# Side-chain swaps in a minibinder against a DUF1214 protein

The target is a bacterial DUF1214 domain-containing protein. Its site consists of a β-strand, which pairs with the binder's first strand, and the loops and short helix beside it.

Target sequence: MIHFDAGALPPVEAFWSVTMYDAEGLQAPNELDRYALGDRDPPTYNADGSLDLHLGRKNPGPGREPNWLPAPDGPLGVTLRLYAPRPQVLDGRWTPPVVRKA

Starting binder, 82 residues: GRRYMSIEWFFDADGRVEKIRVTFYRRTAGGLPALSVDLPDEDELVAFLRPLLEARSPEERRRTLKRLLKRRLGAAADDFPF

Predicted structure:
């Protein structure tokens, strides 16, 4: 699970993406043939502008499938990429998300 | 050229974070040089990134990044095209 508060999306000029890897650094086959999820797909944002991405082995159901990045069993790696990161003056709002395997 | 960064969370079999790797890339005509820093947990990740996110200009961010990476990597950072 990754949660971004409405004001805490990755600070980029271009785009961001999240990619799932197995313990060997390879992409594991899954039912969606989905290995990455990013702002250009796009996922579905919550009504308040926040965003939840589901990182898990099991499908979270039809309403959450656009935000599901399937995970392999066992050890894994999750990579957040920020393309053209913008300089920002922070007031404590953006921190990296907490990333949890579901 | 273009700049980007990545943050990689490495999870063990128990679902715990083993380490976090931050990598900075700069696209150049000669390739895609990169520098990486390994951090033990999310608290250290936040502490490492905060000065970069508080920078008020691209120039301040580049100076701060150069300082942070040279402190951790020494001479290995000298050839990076900040």
């Amino acid at each position: 699970m990754i949660h971004f508060d409405a004001g805490a999306l990755p600070p980029v000029e271009a785009f961001w993406s999240v990619t799932m890897y197995d313990a060997e650094g390879l992409q594991a086959p899954n039912e969606l043939d989905r290995y990455a999820l990013g702002d250009r797909d796009p996922p579905t944002y919550n009504a308040d502008g926040s965003l939840d991405l589901h990182l898990g082995r099991k499908n979270p159901g039809p309403g959450r499938e656009p935000n599901w990045l399937p995970a392999p069993d066992g050890p894994l790696g999750v990579t957040l990429r920020l393309y053209a990161p913008r300089p920002q003056v922070l007031d404590g709002r953006w921190t990296p998300p907490v990333v949890r395997k579901a | 050229g273009r700049r980007y960064m990545s943050i990689e969370w490495f999870f063990d079999a128990d679902g715990r974070v083993e380490k976090i790797r931050v990598t900075f890339y700069r696209r150049t005509a000669g390739g895609l040089p990169a520098l990486s820093v390994d951090l033990p947990d999310e608290d250290e990740l936040v502490a490492f990134l905060r000065p970069l996110l508080e920078a008020r200009s691209p120039e301040e961010r580049r100076r701060t990044l150069k300082r942070l990476l040279k402190r951790r990597l020494g001479a290995a950072a000298d050839d990076f095209p900040f």

All structures and binding effects here are computed predictions, with no experiment behind them.

At the start, binder R3, M5, I7, W9 and F11 make backbone hydrogen bonds with target A84, L82, L80, V78 and L76, respectively. Each mutant is built on the best design so far, the incumbent, and compared with it. Swaps always refer to binder residues.

## L53V

Binder L53, in the first helix, rests against target W94. Valine here is predicted to impair binding and is dropped. It still reaches W94 and adds target R93, so contacts do not explain the loss; valine's low helix propensity may contribute.

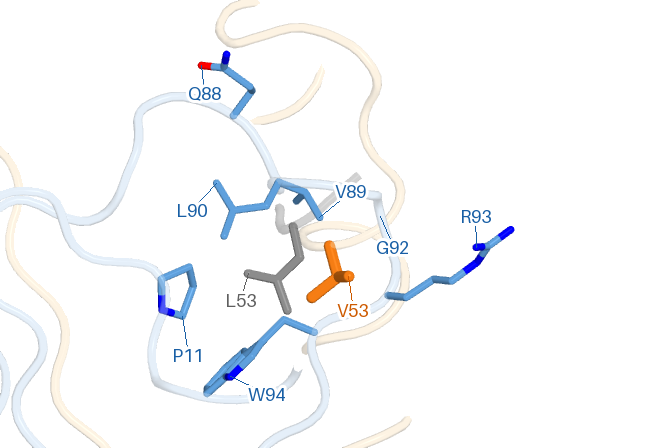
L53V, with the old side chain in gray, the new in orange, and target residues including R93 and W94 in blue. Dashes in these pictures mark polar contacts in a single prediction; the discussion ignores those that don't recur across predictions.

## E8G+F11I+D12P

In the binder's first strand, E8 lies against target T79, and F11 against target L76, V78 and V99; loop residue D12 grazes target G74 and P75. The ranking is essentially unchanged, and the incumbent stays. I11 retains only L76, including the backbone bond, while G8 and P12 hardly reach the target. These losses are either tolerated or offset within the combination.

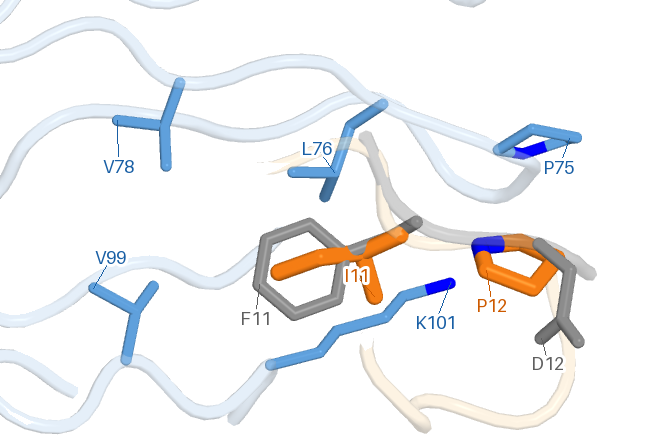
F11I and D12P beside target P75, L76, V78 and V99.

## R3W+S6L

Binder R3 pairs with the backbone of target A84, and S6 touches target R81. The mutant is strongly disfavored by the calculation and is discarded. No reliable bound arrangement emerges, so neither hydrophobic replacement can be singled out.

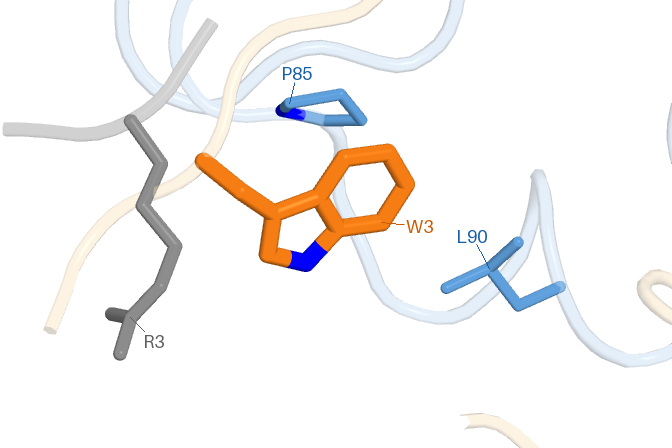
R3W near target P85 and L90.

## E8F+F11W

These swaps enlarge binder E8, over target T79, and F11, among target L76, V78 and V99. The mutant ranks far worse and is set aside. Its placement is too uncertain to read contacts from, though the larger rings might hinder strand pairing.

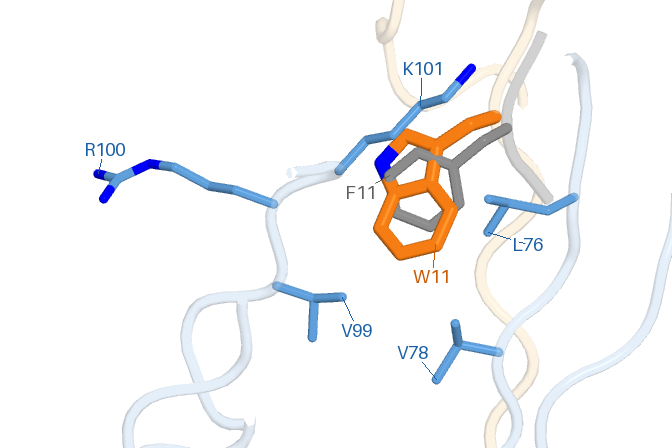
F11W with target L76, V78 and V99.

## R3L+Y4F+A75D

Binder R3 bonds to target A84, Y4 leans on target Y83, and loop residue A75 has no lasting target contact. The modelled interaction gets weaker, so the incumbent stands. F4 keeps Y83, but L3 loses the backbone bond and binder W9 slips off target P97. Fraying at the strand's end is one possible cause.

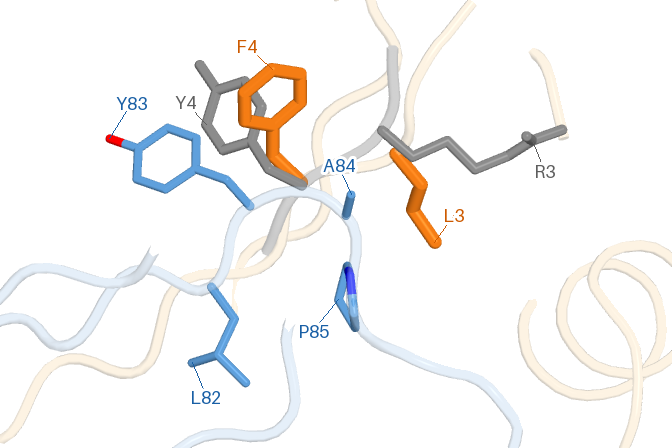
R3L and Y4F alongside target Y83, A84 and P85.

## A55T

Binder A55 sits in a loop, just brushing target P87 and Q88. Threonine ranks about level and is not adopted. It adds only a glancing approach to target V89, consistent with a peripheral position.

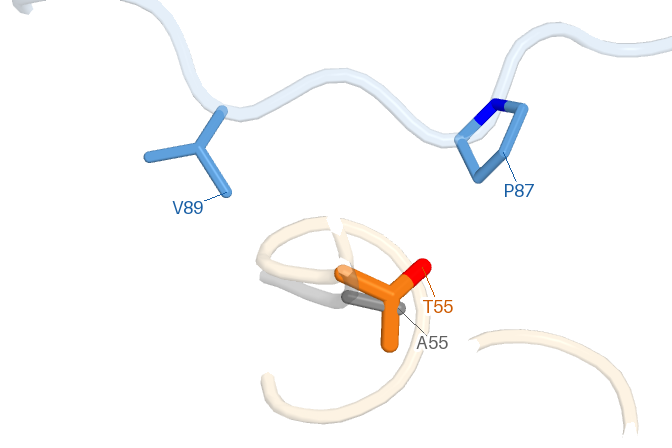
A55T near target P87 and V89.

## E8S+L53A

Binder E8 contacts target T79, and L53 contacts target W94. Shortening both is predicted to improve binding, and this mutant becomes the incumbent.

S8 hydrogen-bonds to T79, a natural match between small hydroxyl-bearing residues. A53 leaves W94, forms a backbone hydrogen bond with target L90 and touches target D91. Binder M5 gains target V89 and L90, and I7 gains target P96, while binder V46 and R61 lose target P96 and P87, respectively. Alanine may let the helix settle differently, but the two swaps cannot be credited separately.

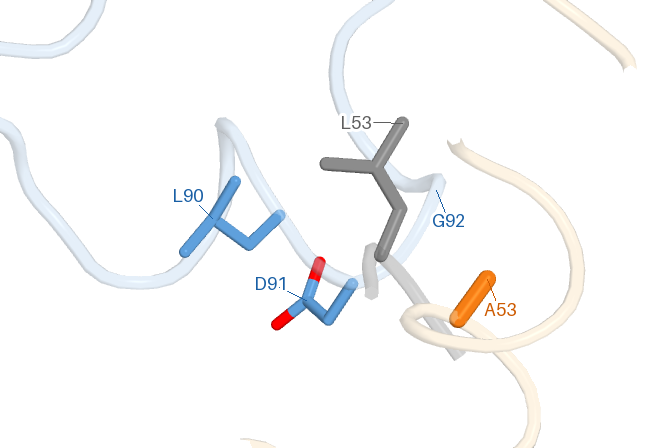
L53A beside target L90, D91 and G92, with the old binder superimposed on the new pose.

## S8F+D12N

Binder S8 holds the hydrogen bond to target T79, while D12 skims target G74 and P75. The mutant is inferior by the score and is not kept. F8 spreads over target Y21, G77 and T79 without that bond, and N12 remains marginal. The added surface apparently does not repay the lost polar match.

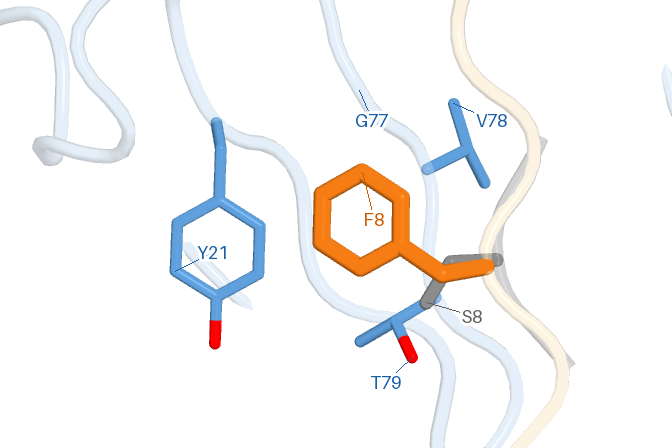
S8F with target Y21, G77 and T79.

## R3M+F11A+V17F

Binder R3 pairs with target A84, F11 now lies against target L76, V99, R100 and K101, and loop residue V17 grazes target V99. Together the swaps are predicted to impair binding severely, and they are dropped. The complex has no dependable geometry; removing the F11 ring is a plausible cause, but is not isolated here.

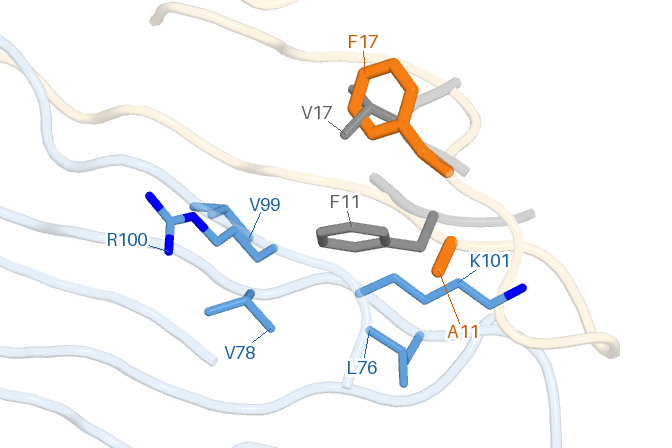
F11A and V17F near target L76, V99, R100 and K101.

## M5I

Binder M5 pairs with target L82 and sets its side chain against target V89 and L90. With isoleucine the modelled interaction gets much stronger, giving a new incumbent.

I5 keeps the backbone bond and sits against target P85 and L90. Binder F24 also gains L90, although L52 loses it and A53 loses target D91. A β-branched side chain favors strand geometry and is less flexible than methionine, which probably suits this hydrophobic patch.

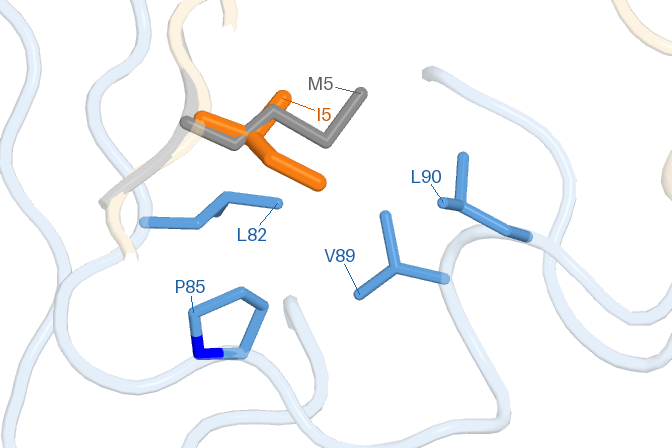
M5I among target L82, P85, V89 and L90.

## W9V

Binder W9 bonds to the backbone of target V78 and covers target L80, P97 and V99. Valine ranks far worse, so tryptophan stays. The binder adopts a different pose, with V9 bonding to target L80 and touching P96. The broad indole ring likely helps hold the strands in register.

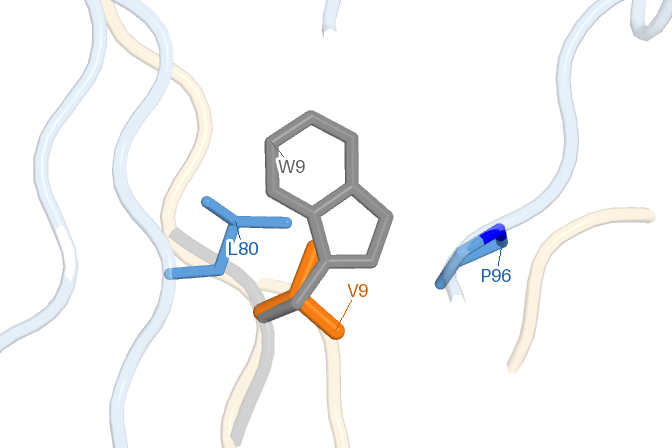
W9V with target L80 and P96, the old binder overlaid on the new pose.

## F10R+F11D+L49F

Binder F10 brushes target L76 and G77, F11 contacts target L76 and V99 through K101, and helical L49 rests on target P96. The calculation disfavors the combination, and the incumbent remains. D11 hydrogen-bonds to the L76 backbone but gives up V99 through K101, F49 moves to target L90, and R10 stays marginal. Lost hydrophobic cover at position 11 or 49 may be responsible.

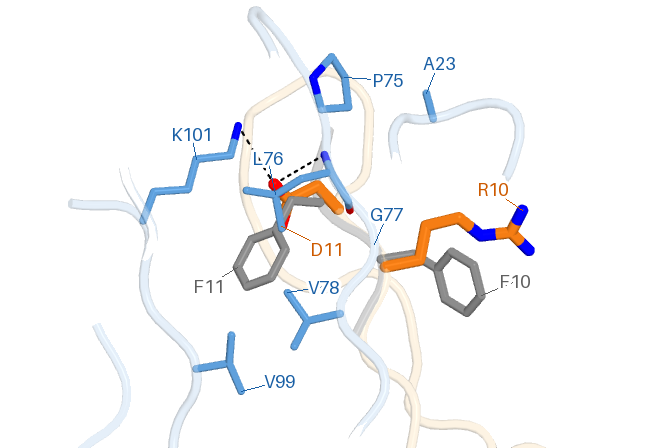
F10R and F11D near target A23, P75, L76 and G77.

## F11A

This swap alone removes the binder ring lying against target L76, V99, R100 and K101. The mutant is far inferior by the score and is rejected. A11 keeps the backbone bond and touches only L76, suggesting that side-chain bulk matters. The isoleucine and aspartate mutants also lack the V99 contact yet fare less badly, so their greater size or companion swaps may compensate.

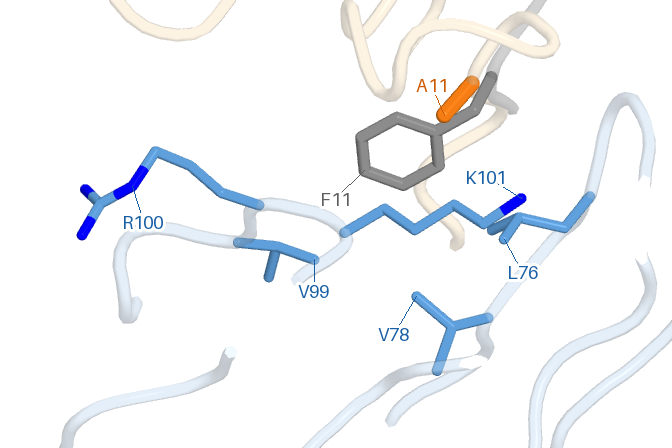
F11A with target L76, V99, R100 and K101.

## Y4T+S6E+I7F

Along the binder strand, Y4 touches target Y83, S6 touches target R81, and I7 pairs with target L80 while contacting P96. This mutant is favored by the calculation and takes over as incumbent.

F7 keeps the backbone bond and reaches a hydrophobic cluster of target L82, V89, W94 and P96. On the strand's other face, E6 forms a salt bridge with R81 and touches target T79, while T4 shifts to R81. Fuller packing and charge pairing could both help, though their shares are unresolved.

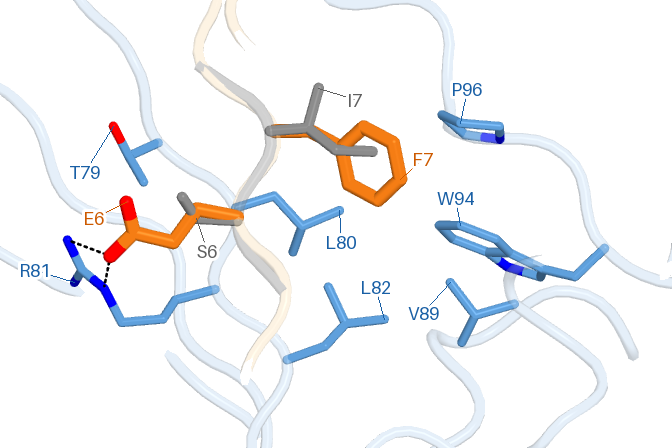
S6E and I7F with target R81, L82, V89, W94 and P96.

## E6Q

Binder E6 contacts target T79 and pairs its charge with target R81. Glutamine leaves predicted binding about the same, and E6 is retained. Q6 touches both residues and hydrogen-bonds to R81, so the negative charge appears dispensable.

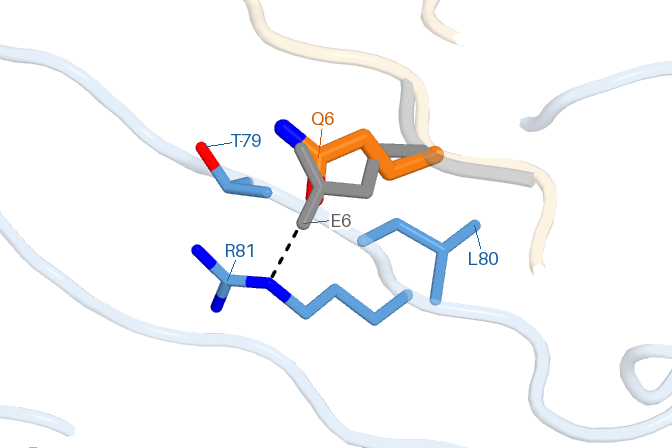
E6Q beside target T79 and R81.

## L49P

Binder L49 meets target P96 from within the first helix. Proline weakens the modelled interaction and is not carried forward. P49 merely grazes target L90, and binder A53 loses its backbone bond to that residue. Lacking an amide hydrogen, proline probably distorts the helix.

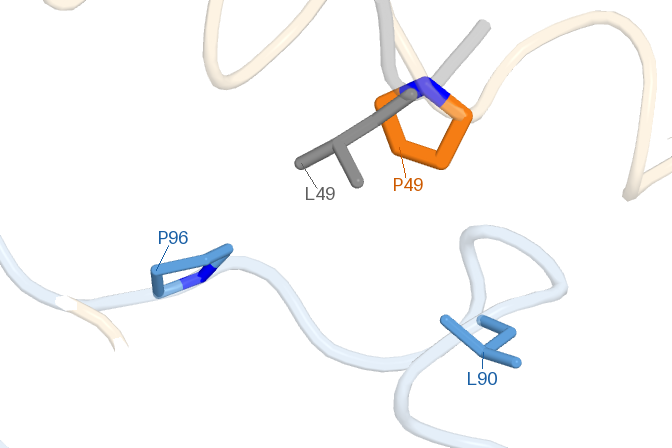
L49P with target L90 and P96.

## E6D+F7W

Binder E6 forms the salt bridge to target R81, and F7 sits among target L82, V89, W94 and P96. The mutant ranks far worse and is discarded. Both new residues keep the same partners, so their own contacts do not explain the drop. Elsewhere, binder R3, W9 and L45 lose target P85, P97 and P96, respectively, perhaps because the larger ring or shorter acid strains the fit.

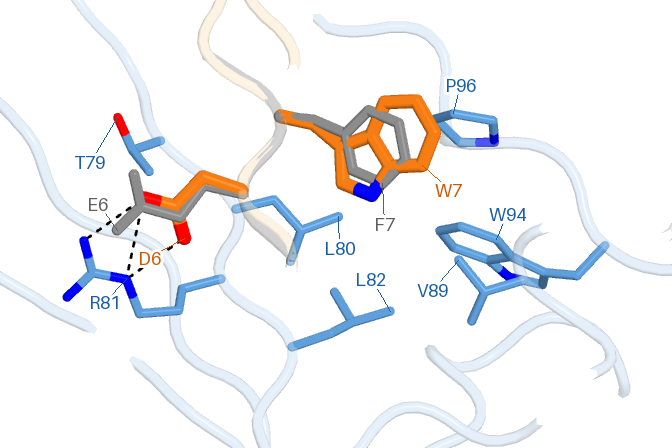
E6D and F7W with target R81, L82, V89, W94 and P96.

## I5V

Binder I5 pairs with target L82 and contacts target P85 and L90. Valine is roughly equivalent by the score, and isoleucine stays. V5 loses L90 but keeps the rest, suggesting that β-branching matters more here than reach.

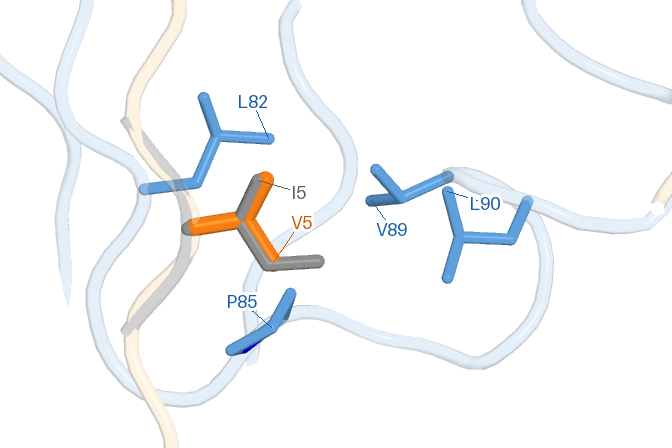
I5V among target L82, P85 and L90.

## The final design and what the target wants

The best design overall carries Y4T+M5I+S6E+I7F+E8S+L53A. It ranks far better than the start, and its interface is predicted with confidence.

Final sequence: GRRTIEFSWFFDADGRVEKIRVTFYRRTAGGLPALSVDLPDEDELVAFLRPLAEARSPEERRRTLKRLLKRRLGAAADDFPF

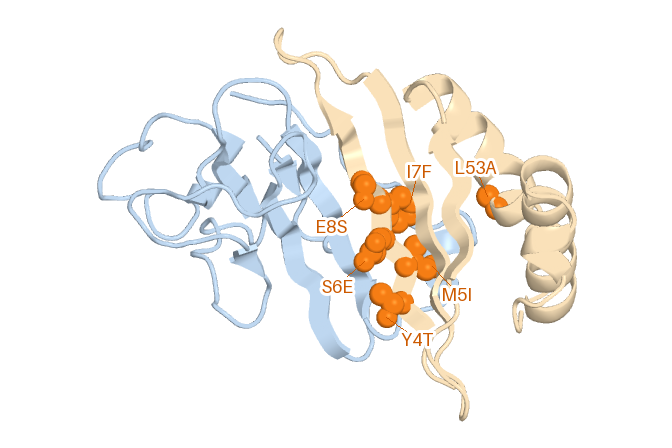
The final complex, with the target pale blue, the binder pale orange and side chains that differ from the start as orange spheres.

The predictions favor a binder strand paired along target L76 to A84, with a hydrophobic face made of a β-branched residue at position 5, phenylalanine at 7, tryptophan at 9 and phenylalanine at 11. Single swaps support the choices at 5, 9 and 11, whereas F7 is supported only in combination. On the opposite face, they favor glutamate or glutamine at 6 for target R81 and serine at 8 for target T79. In the binder's helix, they favor leucine at 49 against target P96 and alanine at 53 beside target L90, the latter introduced only together with S8.

The calculations disfavor cutting binder W9 to valine or F11 to alanine, and placing proline at 49 or valine at 53. Combinations that replace R3, put phenylalanine at 8, or put tryptophan at 7 or 11 also rank worse, although no single swap in them can be blamed.